A lone tyrosine, the only aromatic residue in the site, sits among aliphatic and charged neighbours on a mostly helical face of ATP synthase subunit delta from Eubacteriales. The binder is a 66-residue miniprotein that meets this face with two helices. All structures and outcomes here come from computation, not measurement.

Target sequence: MELMIAMTYGRALFDAAVELDKIDEIKEEIDQIDGILKKEQDYVSLLCNPAIPVIKKKAMIRNVFKGRVSKEVLSFLYILIDKDRMFHYHRIVKEYLKLMDEYRGEAYGKIYSAVPLSPEQLVKFEAEAGKLLREKVKLRNKIDRSLLGGVKVLVDGKLIDASLRACLNDLDYKLKKL

Starting binder: DEESRALERMLEFIERFIEFLEELLEELEDDDDDDDDDEIEEEIRRILDNNYERADAVIAALDAAQ

In the starting model, the binder's first helix lays F13, F17, F20 and L24 along the target, with F13 and F17 both against that tyrosine, Y43. The second helix adds I40 and I47, and the binder's E12, E27, R46 and R54 form salt bridges. Each mutant is made from the working design, the best so far, and compared with it. Substituted positions always belong to the binder.

With R to E at position 16 and R to Y at position 54, the predicted interface is far less stable. The binder's R16 hydrogen-bonds to the backbone of target N63, though it lies near the like charge of target R68, and its R54 pairs with target E40. Glutamate cannot donate that hydrogen bond and tyrosine cannot form that salt bridge, but the mutant has no reliable pose to show which loss matters.

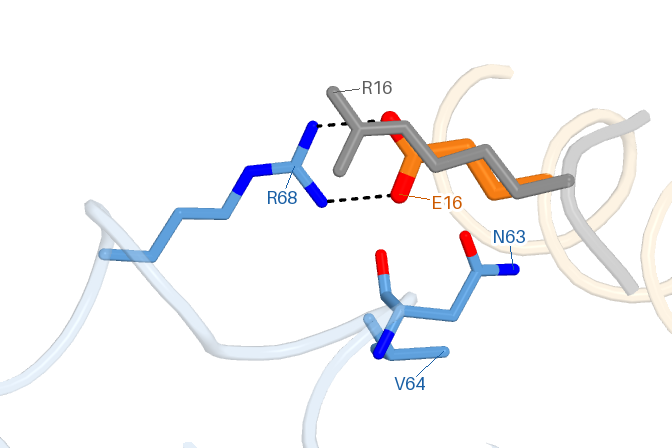
R to E at position 16 beside target N63, V64 and R68, with the old side chain gray, the new one orange and the target's residues blue. In every panel, a dashed line is a polar contact in that particular model; the discussion ignores those that don't recur across predictions.

A mutant with F to N at position 13 and E to T at position 27 is predicted to bind far more weakly. The binder's F13 rests against target I36, E40, Y43 and V64, while its E27 pairs with target K56. Small polar side chains would give up both the nonpolar cover and the charge pair, and no convincing complex emerges.

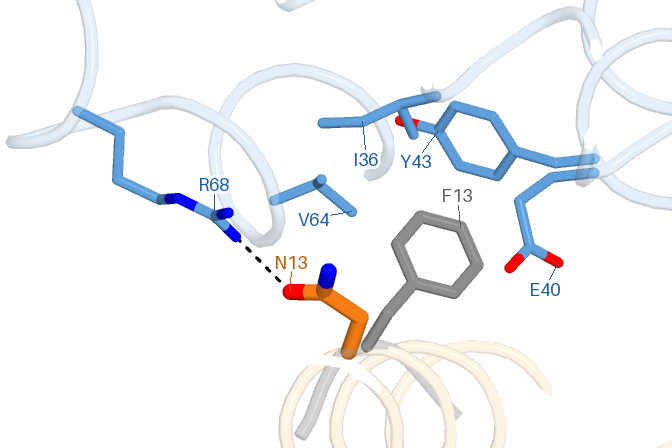
F to N at position 13, with target I36, E40, Y43, V64 and R68.

After F to D at position 13, L to Q at position 24 and E to R at position 27, the modelled hold is far looser. The placement is uncertain, but the chemistry suggests why. Aspartate would bring negative charge into a greasy patch beside target E40, while target K56 would lose its leucine contact and face a positive charge.

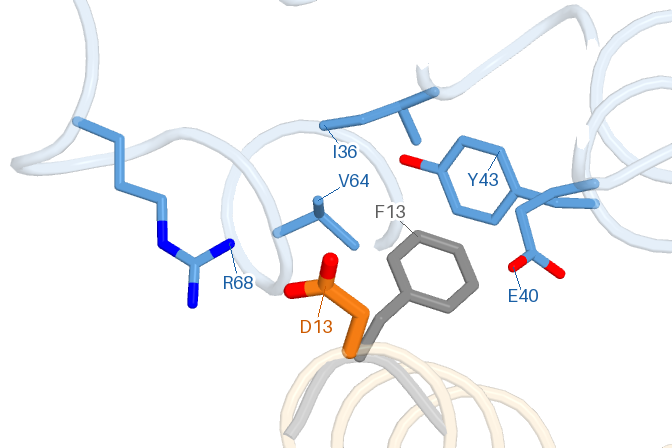
F to D at position 13, laid onto the earlier design's pose, with target I36, E40, Y43, V64 and R68.

The computed verdict on R to L at position 16 and I to L at position 40 is essentially unchanged binding. The binder's L40 covers target A51 and I52 just as isoleucine does. Its L16 only grazes target N63 and V64, losing the hydrogen bond but also the repulsion from target R68. The arginine therefore looks dispensable, though neither substitution is kept.

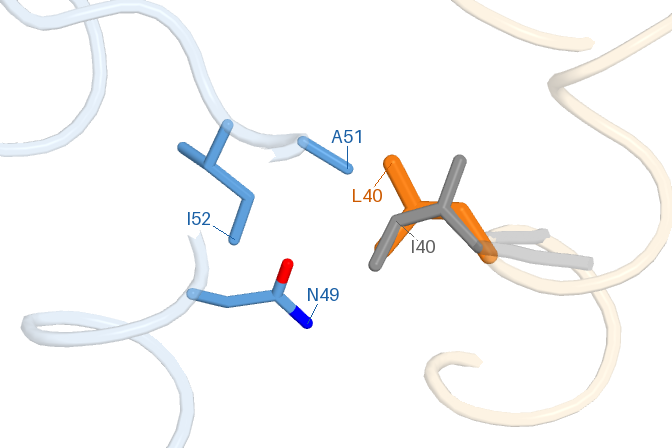
I to L at position 40, with target N49, A51 and I52.

With F to N at position 13, F to Q at position 20 and I to N at position 47, the interface is predicted to be much less stable. Besides the F13 contacts, this disturbs the binder's F20 on target A59 and M60, and its I47 on target D42 and L46. Amides are costly to strip of water and probably cover these surfaces poorly. The model settles on no pose.

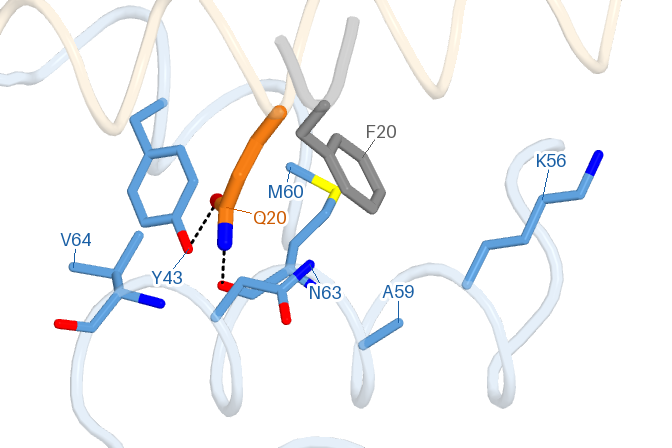
F to Q at position 20, with target Y43, K56, A59, M60, N63 and V64.

Combining F to W at position 13 with R to V at position 16 gives far weaker predicted binding. Tryptophan may be too bulky for the space between target I36, Y43 and V64. Valine gives up the bond to target N63, as leucine does harmlessly, but it is also a poorer helix former. With no dependable pose, both explanations remain open.

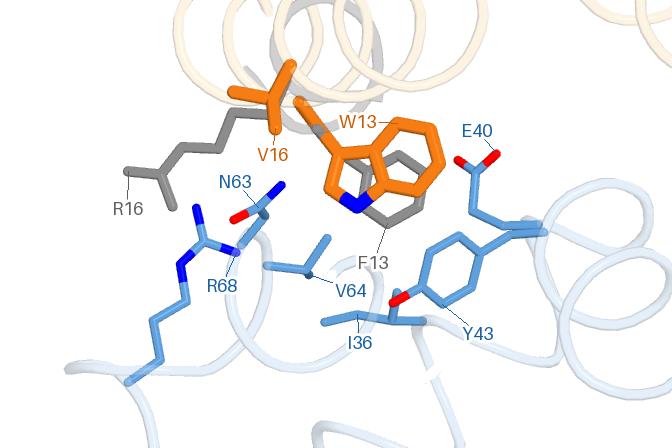
F to W at position 13 and R to V at position 16, with target I36, E40, Y43, N63, V64 and R68.

After R to S at position 16 and I to G at position 40, the binder is expected to hold on far more loosely. Glycine leaves nothing to cover target A51 and I52, and may loosen the second helix. Since the arginine can be replaced, position 40 is the likelier cause, but the complex is too uncertain to confirm this.

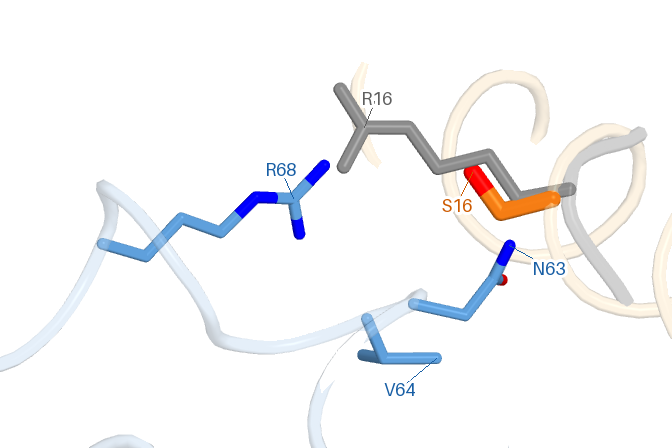
R to S at position 16, with target N63, V64 and R68.

For F to W at position 13, F to Y at position 20 and E to S at position 27, the predicted verdict is sharply reduced binding. Both rings grow, one adding a hydroxyl near the nonpolar A59 and M60 of the target, and the salt bridge to target K56 is forfeited. No credible pose results, so keeping the positions aromatic is apparently not enough in this combination.

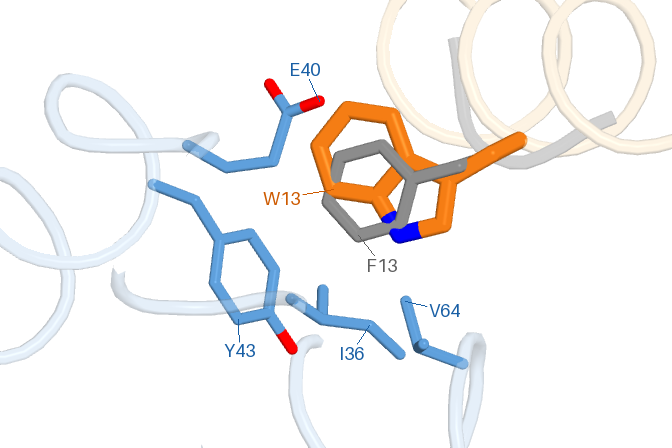
F to W at position 13, with target I36, E40, Y43 and V64.

With S to I at position 4 and L to Y at position 24, the modelled interface is more stable. Where leucine touches only target K56, the binder's Y24 reaches both K56 and I52. A broad ring suits this spot, plausibly by lying along the lysine's carbon chain and the neighbouring isoleucine. The binder's I44 also gains contact with target L46, and its N51 bonds to target D42. Position 4 makes no lasting contact either way, which points to the tyrosine without isolating it. Both substitutions enter the working design.

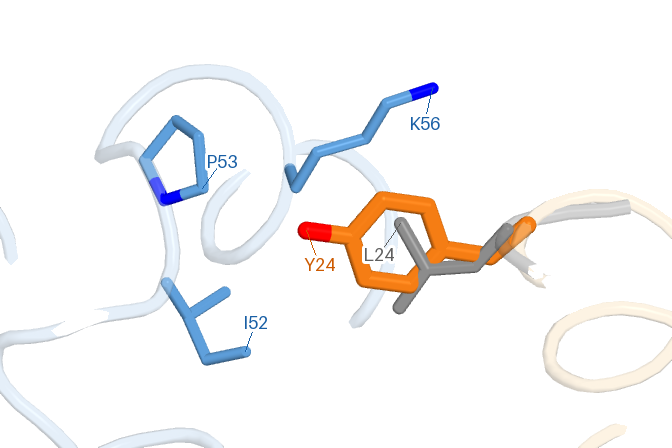
L to Y at position 24, with target I52, P53 and K56.

The mutant carrying E to L at position 27, N to A at position 50 and R to Y at position 54 is computed to bind much more weakly. The binder's L27 hardly reaches target K56, and its A50 cannot keep the hydrogen bond to target D42. Its Y54 lies against target E40 and hydrogen-bonds to it, but without a charge. Losing two salt bridges and a hydrogen bond probably outweighs that new contact.

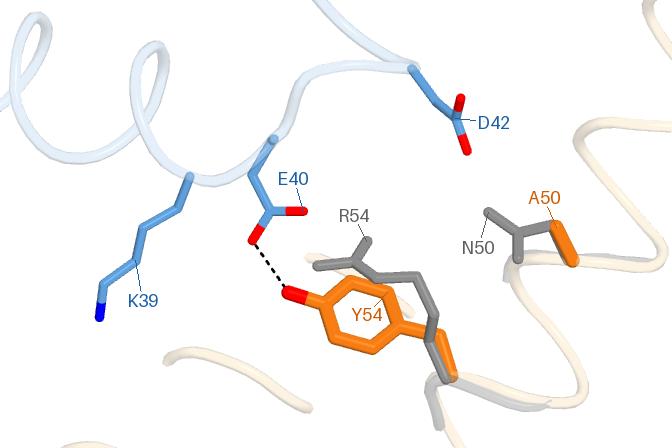
R to Y at position 54 and N to A at position 50, with target K39, E40 and D42.

After D to S at position 1, R to G at position 9 and R to G at position 16, the predicted hold is tighter. Position 1 stays clear of the target, the binder's G9 just brushes target R68, and its G16 lightly touches target N63 and V64. Removing two arginines may ease repulsion from R68, although leucine at position 16 gave no gain in its mutant, and glycine usually costs helix stability. Target D42 now pairs with the binder's R46, as in the starting design, and loses its bonds to the binder's N50 and N51. All three substitutions join the working design, with the credit unassigned.

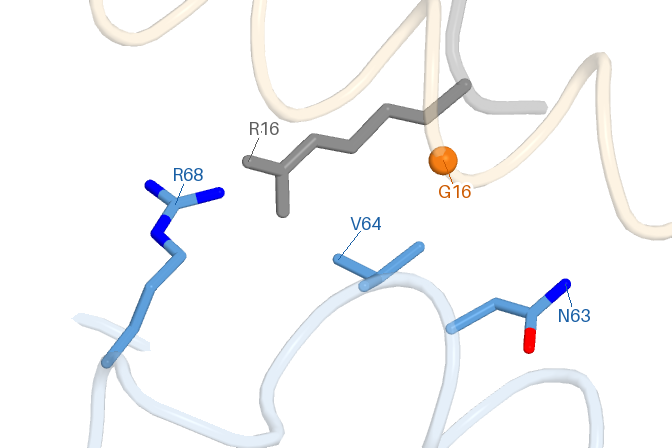
R to G at position 16, with target N63, V64 and R68.

The modelled verdict on F to R at position 13 and F to M at position 17 is greatly reduced binding. Arginine would put a charge against target I36 and V64, and flexible methionine replaces the ring lying on target Y43 and L46. Y43 thus loses both aromatic partners, which may be why no well-defined complex appears.

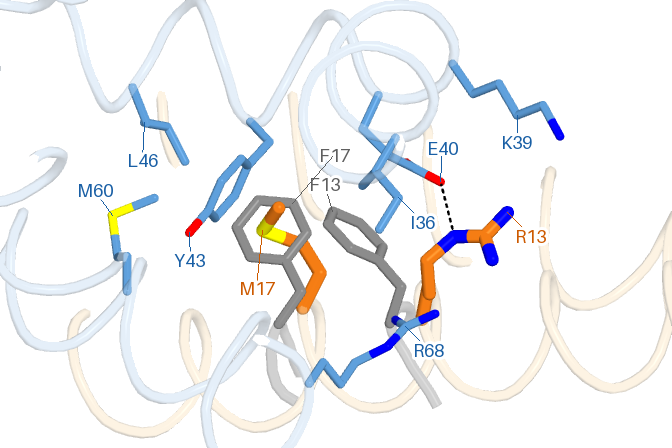
F to R at position 13 and F to M at position 17, with target I36, K39, E40, Y43, L46, M60 and R68.

With D to E at position 30 and N to Y at position 50, the predicted interface is about as stable as before. Position 30 has no steady partner on the target, and position 50 only skims target D42 with either side chain. Both seem peripheral by now, and the working design stays as it is.

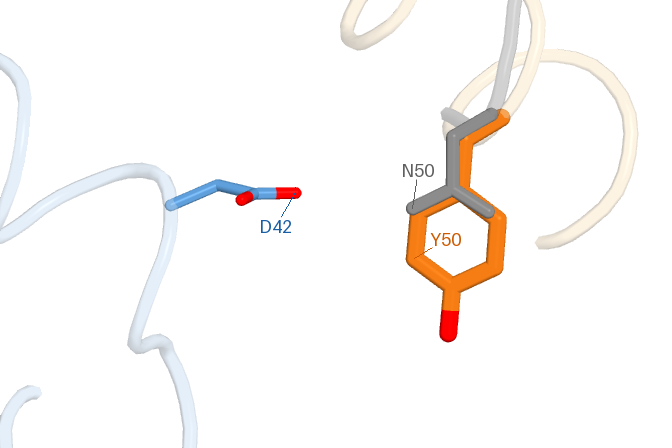
N to Y at position 50, with target D42.

A binder with E to A at position 12, F to W at position 13 and R to T at position 46 is predicted to bind far more weakly. Its W13 touches the same target residues as phenylalanine, so the contacts alone reveal no fault there. Threonine loses the salt bridge to target D42, and alanine a faint contact with target R68. Any of these could contribute, though every mutant with W13 has fared badly.

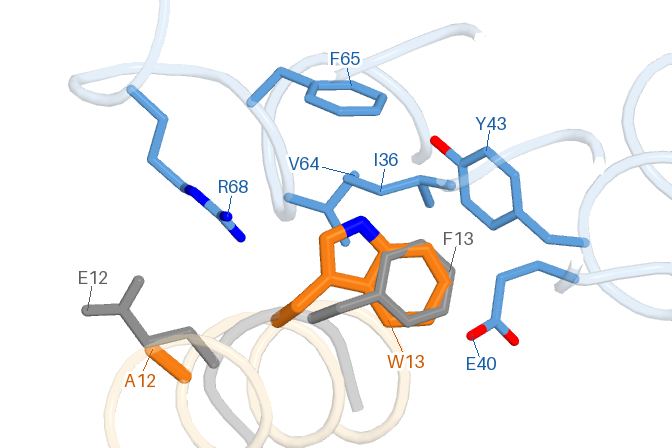
F to W at position 13 and E to A at position 12, with target I36, E40, Y43, V64, F65 and R68.

After E to A at position 12 and Y to L at position 24, the computed grip is far looser. Leucine scarcely reaches target I52 and K56, and the binder's I40 and I44 lose their contacts with target A51 and L46, respectively. This supports the idea that tyrosine helps seat both helices. However, alanine again removes the negative charge near target R68, so the reversal is not a clean test.

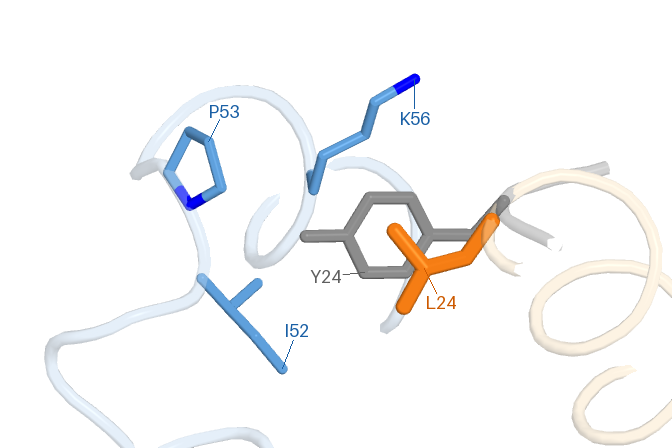
Y to L at position 24, with target I52, P53 and K56.

For E to D at position 12, F to R at position 20 and I to Y at position 47, the predicted verdict is reduced binding. The shorter acid no longer reaches target R68, and the binder's R20 keeps target M60 and N63 but loses K56 and A59. Its Y47 retains target D42 and L46 and adds a hydrogen bond to target S45. The binder's F17, E43 and N50 also gain contacts, while its I44 loses target L46 and its R46 loses target D42. The gains apparently fail to repay the lost packing and charge pairing.

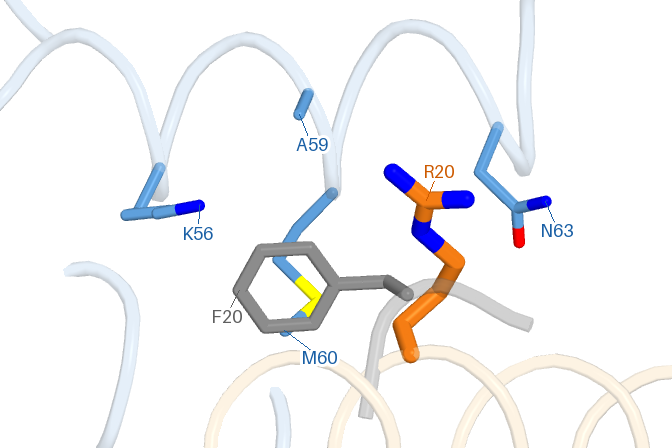
F to R at position 20, with target K56, A59, M60 and N63.

With E to R at position 19, Y to R at position 24 and N to D at position 50, the interface is expected to be far less stable. The binder's E19 only grazes target N63, but the other two substitutions would set like charges together, arginine by target K56 and aspartate by target D42. The ring on target I52 goes too. No trustworthy pose is available to test these explanations.

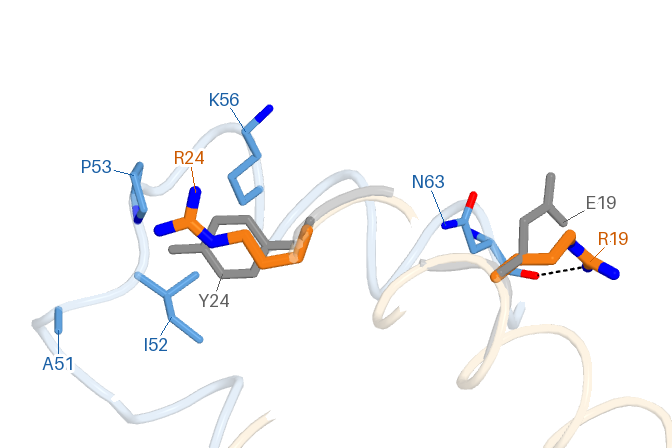
Y to R at position 24 and E to R at position 19, with target A51, I52, P53, K56 and N63.

The best design overall carries S1, I4, G9, G16 and Y24. It is predicted to bind far better than the start, with a confidently modelled interface.

Final binder: SEEIRALEGMLEFIEGFIEFLEEYLEELEDDDDDDDDDEIEEEIRRILDNNYERADAVIAALDAAQ

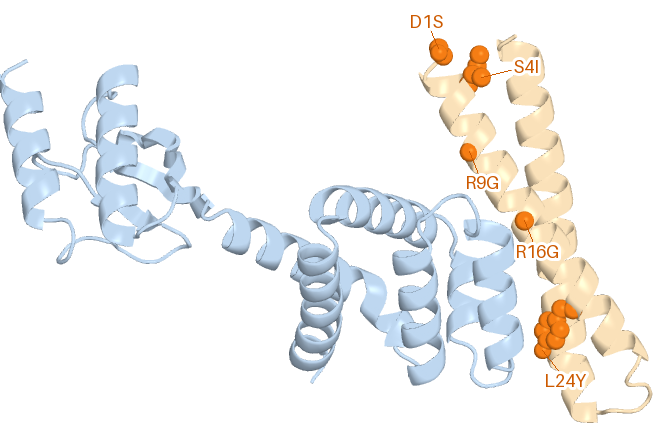
The final complex, with the target pale blue, the binder pale orange and the side chains that differ from the start as orange spheres.

The predictions favor an aromatic stripe on the binder's first helix: F13 on target I36, E40, Y43 and V64, F17 on Y43 and L46, F20 on K56, A59, M60 and N63, and Y24 on I52 and K56. On the second helix they favor aliphatic side chains, with position 40 at the target's A51 loop and positions 44 and 47 on target L46. Complementary charges border this core, with binder E27 facing target K56, R46 facing D42, and R54 facing E40. Binder E12, near target R68, is also worth keeping, while positions 16, 30 and 50 allow some freedom.

The models disfavor polar or charged replacements in the aromatic stripe, tryptophan at position 13, glycine at position 40, lost salt bridges, and like charges facing target K56 or D42. Because every mutant combines substitutions, these preferences are firmer as a pattern than at any single position.